# Side-chain changes in a minibinder against an endolysin

The binder covered a patch of the endolysin made up of an exposed loop, the helix leading into it, a neighbouring strand and parts of nearby helices.

Target sequence: MQLNDKGKDLIKFYEGCKLVAYKCSANHDTIGFGNTFYEDGTKVKPGDKISQERANDLFNIIAKDFADKVAPLVKSPVTPNQFGALVSFAYNAGIGNLKSSTLLKKVNANPNDPSIALEFAKWDKAGGKVLAGLTKRRASESKLYFTP

Starting minibinder, 88 residues: DDDDDEDKEKLMDFLNKMEKGLVNPKEAVDVSVKAGDETNTFKQKPDGSATFSTTDEKVFELQKEIKDSDDIEDAKKIMKDFKKELKQ

Folding the sequences together gives this model.
């Protein structure tokens, strides 16, 4: 399974791109499209700068790594859009959270279960508080998931 | 000084075009502006997809506030307030 353009565009939209390193809300050094590590596994450092071209290349490499880690977790016949939505979720919420989620359990039981939309929607908090940006992101992922 | 005023005008132009895209999600927008050492790009396609890139911490935080806003009217207010501070 490969991450399609709609899945990539969704992730890039919500992450945005910063070409100079910054501290994310969790105090991790971050660059590009929400990346805390480079393609070789080294950490982003304060003051790092990258070109737009490198940010795009880094995104494609890191997004492919997420897709490769999500693929073996998906045990049902998902569409490219359904897969892209799951990769987008994992990119933001983490592979571990996807792996243990009721979201993934329902996808694996029946990828067309309409209650999957509700499982995406549950993941709208950071630090115990609902964030409008996460609510919107989960809704966009659910919309992609149910787009044929 | 004069360099600061020119850079503010360039950033203002970027923000106006980005806001036009926010208000009109189906409108194609393709803007790239360099103001001093900072670069800002925004590309919106008619299919509704968009990408945003910046070197500027304040513009990056602005974009996050807009995405975290409740609706387009809140987003417009956030943009208006940012533009007002920029003109000062």
């Amino acid at each position: 399974m490969q991450l399609n353009d709609k899945g990539k565009d969704l992730i890039k939209f919500y992450e945005g791109c910063k070409l100079v390193a910054y501290k994310c809300s969790a105090n991790h050094d971050t660059i590009g499209f929400g990346n805390t590590f480079y393609e070789d596994g080294t950490k982003v450092k304060p003051g790092d700068k990258i070109s737009q071209e490198r940010a795009n290349d880094l995104f494609n490499i890191i997004a492919k790594d997420f897709a490769d880690k999500v693929a073996p977790l998906v045990k049902s016949p998902v569409t490219p859009n359904q897969f892209g939505a799951l990769v987008s979720f994992a990119y933001n919420a983490g592979i571990g959270n996807l792996k243990s989620s009721t979201l993934l359990k329902k996808v694996n039981a029946n990828p067309n279960d309409p209650s999957i939309a509700l499982e995406f929607a549950k993941w709208d908090k950071a630090g115990g508080k609902v964030l409008a940006g996460l609510t919107k992101r989960r809704a966009s992922e659910s919309k992609l998931y149910f787009t044929p | 000084d004069d360099d600061d005023d020119e850079d503010k005008e360039k950033l203002m132009d970027f923000l106006n075009k980005m806001e036009k895209g926010l208000v009109n999600p189906k409108e194609a927008v393709d803007v790239s502006v360099k103001a001093g050492d900072e670069t800002n790009t925004f590309k919106q396609k008619p299919d509704g997809s968009a990408t945003f890139s910046t070197t500027d911490e304040k513009v990056f935080e602005l974009q996050k506030e807009i995405k975290d806003s409740d609706d387009i009217e809140d987003a417009k207010k956030i943009m208006k307030d940012f533009k007002k501070e920029l003109k000062q």

At the outset, the binder's third strand paired with the target loop at C17 and L19, while its second helix lay across target F13, G16, K18 and Y22 and extended to G133 and K136. All structures and binding outcomes here were predictions, with no affinity measurements behind them. Each mutant was built on and compared with the template, the best design up to that point.

## F60I

F60I, in the binder's second helix, underperformed the template in silico. The phenylalanine had rested against target G16, K18 and Y22, whereas the mutant could not be placed reliably on the target. A shorter, branched side chain probably could not cover the same surface as the flat ring.

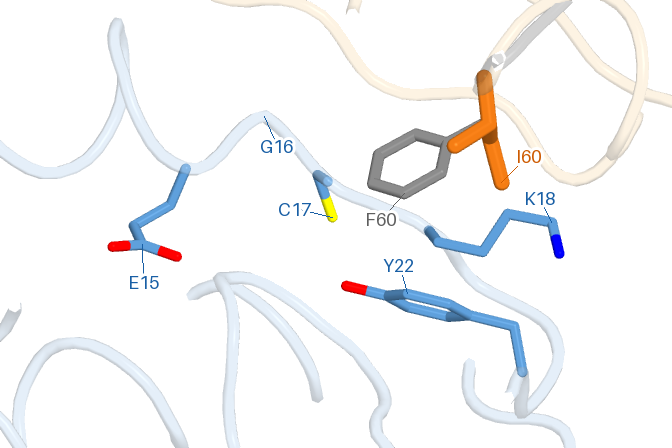
F60I overlaid on the template pose, with the old side chain gray, the new one orange and target E15, G16, C17, K18 and Y22 blue. Here and below, any dashes link polar atoms that lie close in one sampled model; some don't hold up in repeat predictions, and the text doesn't count them.

## E57N

Predicted affinity fell with E57N, earlier in the same helix. The glutamate had formed a salt bridge with target K18, and no dependable complex emerged for the mutant. Asparagine is neutral and shorter, so it may have offered the lysine neither a charge partner nor much packing surface.

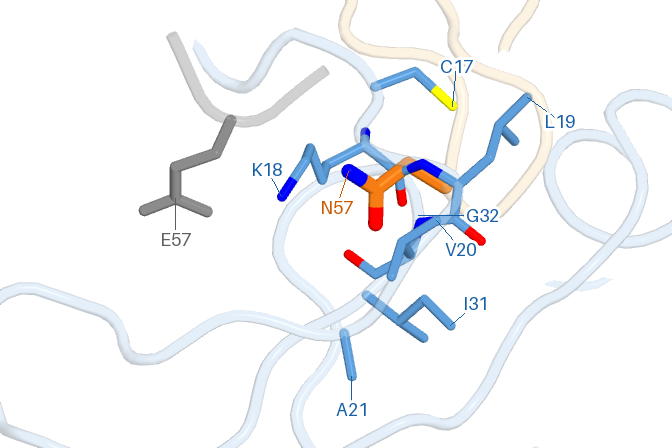
E57N overlaid on the template pose, near target C17, K18, L19 and V20.

## T54K

The third-strand change T54K also lowered predicted affinity. The threonine had made backbone-to-backbone hydrogen bonds with target C17 and L19; with lysine, the binding mode was uncertain. Those bonds need no particular side chain, but threonine favors strand geometry and may have held the backbone in position.

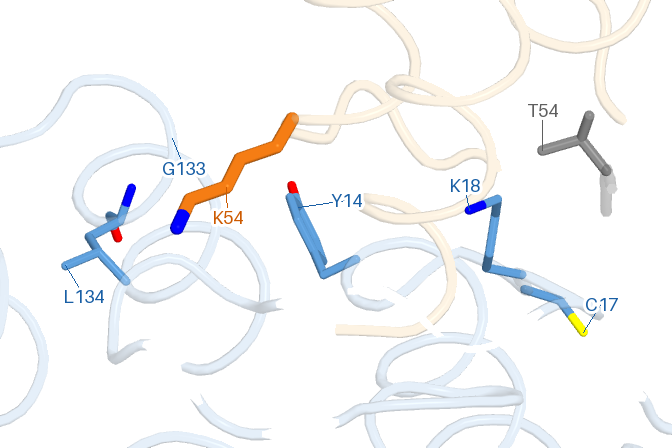
T54K overlaid on the template pose, with target Y14, C17, K18, G133 and L134.

## F52W

F52W left predicted affinity about level, and the template was retained. At this third-strand position, both residues hydrogen-bonded through their backbone to that of target C17. The larger ring appeared to be tolerated without adding anything to the interface.

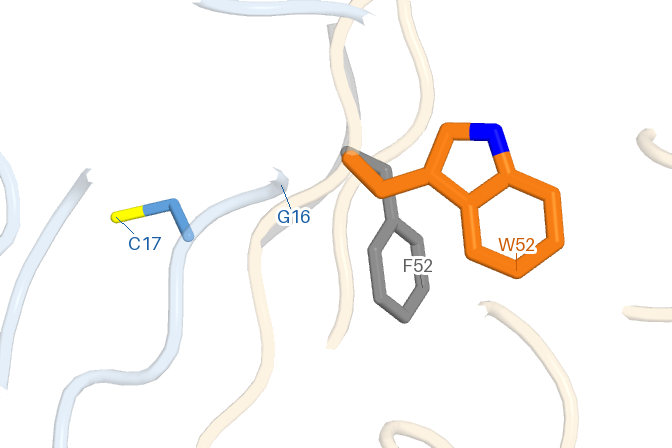
F52W beside target G16 and C17.

## A50F

The A50F mutant, also altered in the third strand, underperformed in silico. Alanine had only grazed target F13, and phenylalanine yielded no well-defined complex. Neighbouring aromatic rings can pack favorably, but there may have been too little room for a ring here.

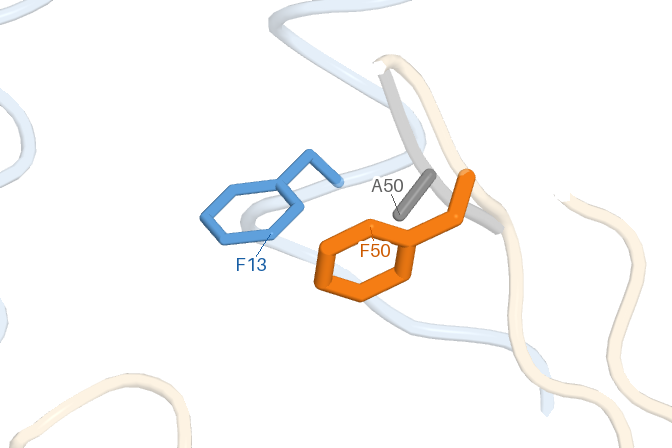
A50F beside target F13.

## D68A

Predicted affinity rose with D68A, at the end of the second helix, and this mutant became the template. Aspartate had lain against target G133 and hydrogen-bonded to its backbone, while alanine packed against target A132. Shielding a carboxylate from water may have cost more than the hydrogen bond returned, making a small nonpolar group the better fit.

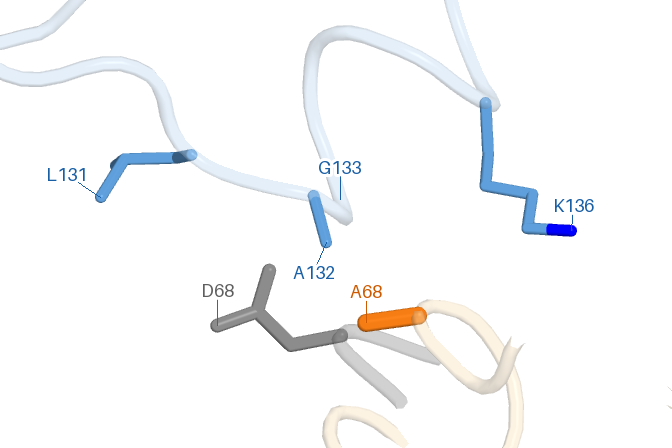
D68A with target L131, A132, G133 and K136.

## S69W

On the D68A template, S69W caused a steep fall in predicted affinity. The serine, in the loop after the second helix, had hydrogen-bonded through its backbone to target K136. The mutant had no reliable bound arrangement. A backbone contact did not explain so large a loss, although the loop's shape may have depended on serine.

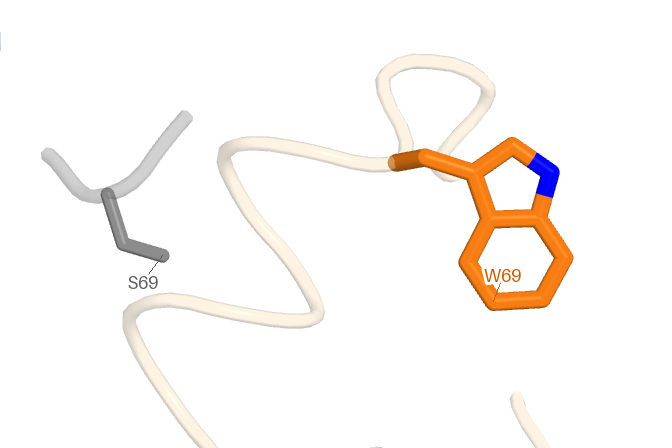
S69W overlaid on the template pose, with no target residue close enough to be drawn.

## E57F

E57F performed on a par with the template in silico and was not kept. The salt bridge to target K18 gave way to packing against K18 and Y22. In addition, the backbone of binder T55 gained a hydrogen bond to target K18, and binder F60 came against target C17. Taken with E57N, this suggested that enough packing could stand in for the charge.

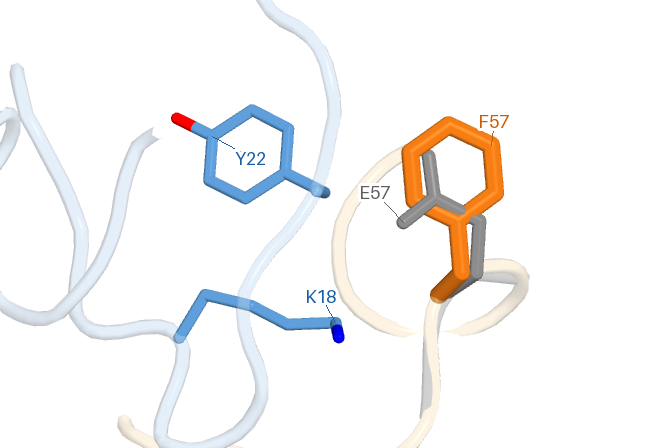
E57F beside target K18 and Y22.

## K45N

In the second strand, K45N lowered predicted affinity. Lysine had made only glancing contact with target D9, and asparagine made no lasting contact with the target. So faint a contact explained little, though a longer-range attraction between opposite charges may have been lost.

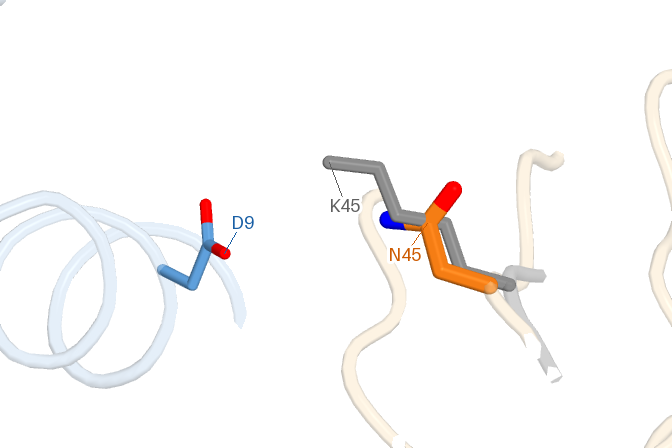
K45N near target D9.

## S69D

S69D underperformed the template in silico by a wide margin. Where the serine backbone had bonded to target K136, aspartate left the binder's placement unresolved. Since a small acidic residue and a bulky aromatic one were both very costly, size alone was unlikely to be the cause.

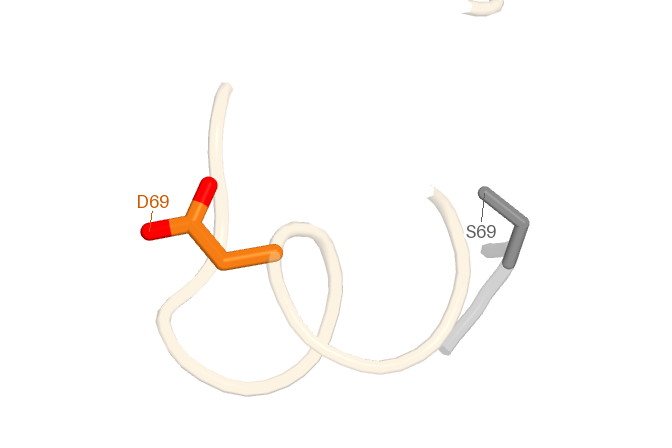
S69D overlaid on the template pose, with no target residue near enough to appear.

## K67I

K67I, in the second helix, outperformed the template in silico and was carried forward with D68A. In the template, lysine had packed against target F13 and hydrogen-bonded to the backbone of F13 and Y14. Isoleucine instead packed against both aromatic residues, which suggested that this patch suited a nonpolar partner. The gain came even though binder D47 now lay close to the similarly charged target D9.

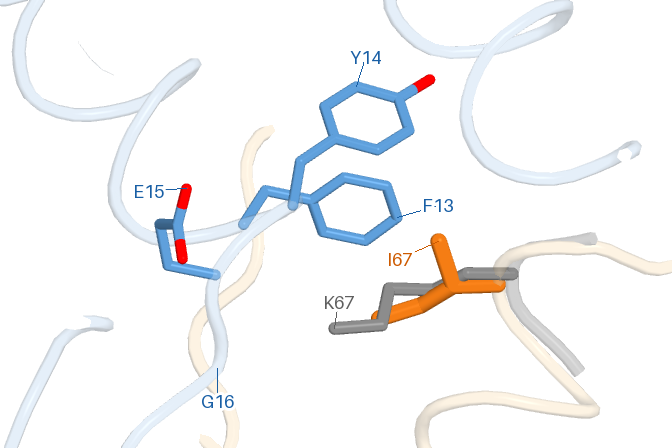
K67I with target F13, Y14, E15 and G16.

## F60S

Predicted affinity fell sharply with F60S. Without the ring that had covered target G16, K18 and Y22, no trustworthy complex was obtained. Serine was probably too small and polar to replace that packing.

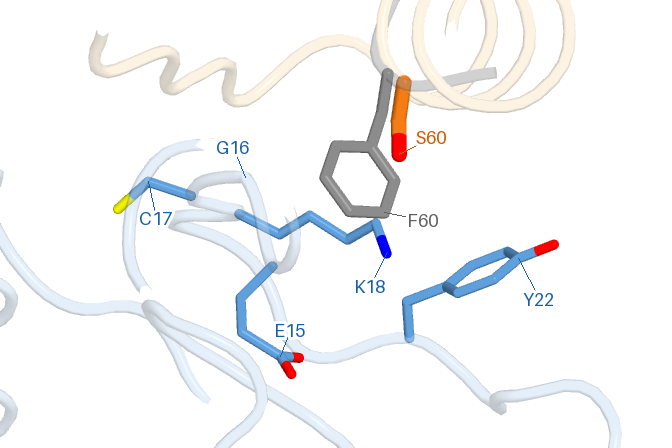
F60S with target E15, G16, C17, K18 and Y22.

## F60N

F60N likewise underperformed heavily in silico. The packing against target G16, K18 and Y22 again gave way to an uncertain binding mode. Asparagine's amide is planar, but it apparently could not substitute for a broad, nonpolar ring face.

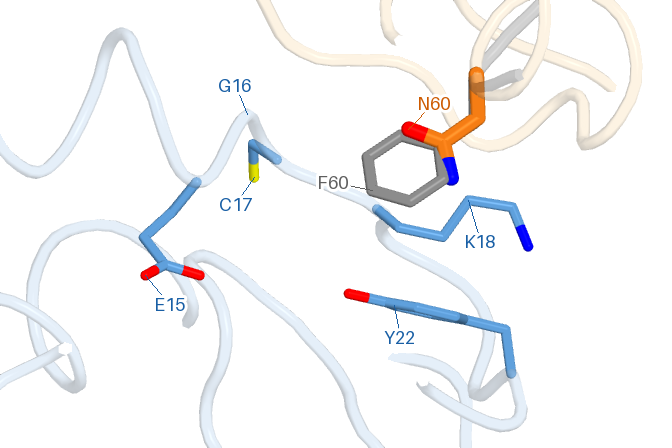
F60N overlaid on the template pose, with target E15, G16, C17, K18 and Y22.

## Q63Y

With Q63Y, predicted affinity rose greatly, and the change joined K67I and D68A in the template. Glutamine at this second-helix position had made no persistent contact with the target. Tyrosine lay against target G16 and hydrogen-bonded to the backbone of F13. Glycine leaves its backbone accessible, so a flat ring with a polar tip plausibly suited this spot.

Elsewhere, the backbone of binder I67 gained a hydrogen bond to target K136, and binder A68 lost its contact with target A132. Binder D47 also no longer sat close to target D9, which may have eased a repulsion.

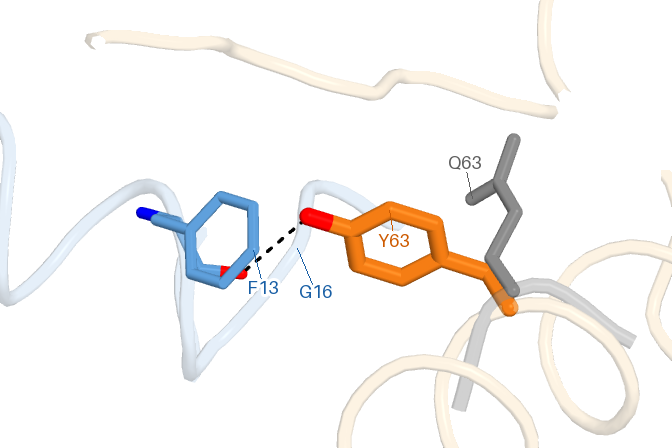
Q63Y beside target F13 and G16.

## F60Y

F60Y roughly matched the new template in silico and was not adopted. Tyrosine preserved the phenylalanine's packing against target G16, C17, K18 and Y22, and added hydrogen bonds to Y22 and the backbone of E15. The backbone of binder T55 also bonded to target K18. These bonds may only have replaced bonds to water, leaving the ring as the main contributor.

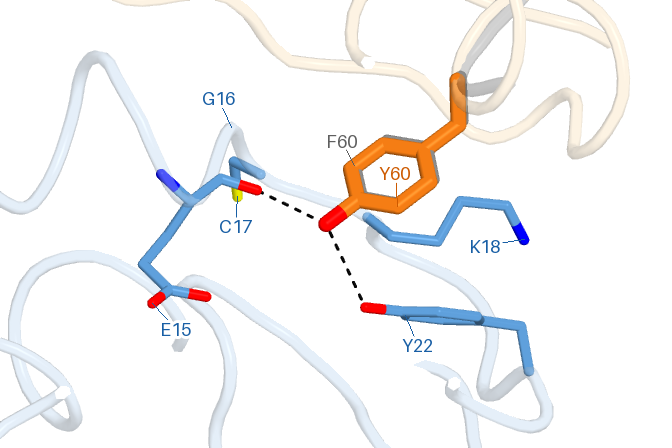
F60Y with target E15, G16, C17, K18 and Y22.

## F60A

F60A brought a large fall in predicted affinity. Alanine still touched target K18 but no longer reached G16, C17 or Y22, and binder K64 lost its hydrogen bond to the backbone of target Y14. Target Y22 picked up packing from binder E57 and a hydrogen bond from the backbone of binder T55, which apparently did not make up for the missing ring.

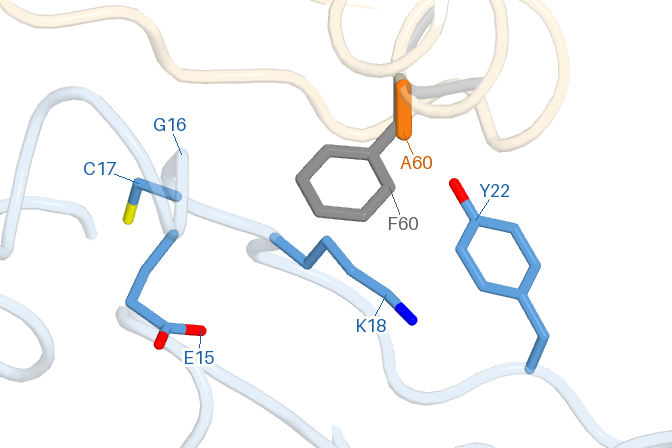
F60A with target E15, G16, C17, K18 and Y22.

## Q63Y, K67I and D68A together

The best design carried Q63Y, K67I and D68A. It far outperformed the starting design in silico, and its interface was predicted with confidence.

Final sequence: DDDDDEDKEKLMDFLNKMEKGLVNPKEAVDVSVKAGDETNTFKQKPDGSATFSTTDEKVFELYKEIIASDDIEDAKKIMKDFKKELKQ

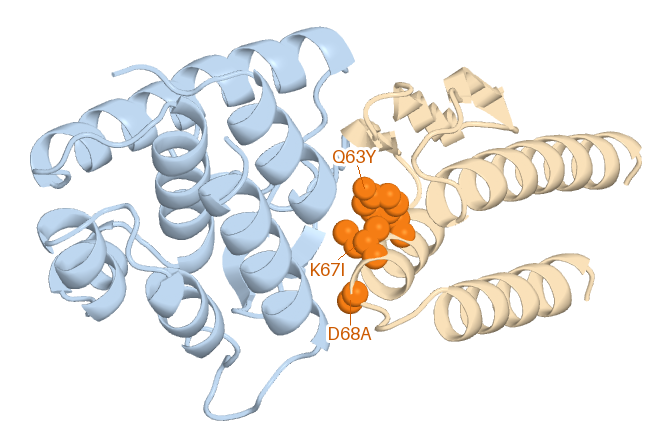
The whole final complex, with the target pale blue, the binder pale orange and the side chains from Q63Y, K67I and D68A as orange spheres.

The predictions favored a binder that paired a strand with the target loop and covered the adjoining surface with aromatic and nonpolar helix residues. Binder F52 and T54 supplied the backbone pairing with target C17 and L19, supported by binder S53 and T55. In the helix, position 60 needed an aromatic ring, phenylalanine or tyrosine, over target G16, C17, K18 and Y22. Tyrosine was preferred at 63 against target G16, isoleucine at 67 against target F13 and Y14, and alanine over aspartate at 68. Binder K64 bonded to the backbone of target Y14 and E15, and position 57 accepted glutamate or phenylalanine, both able to engage target K18.

The predictions disfavored non-aromatic residues at binder position 60, replacement of S69 by tryptophan or aspartate, a bulky ring at 50, lysine at 54, and asparagine at 45 or 57. Overall, they appeared to favor well-fitted packing on the target around F13, Y14 and G16 more than extra hydrogen bonds alone.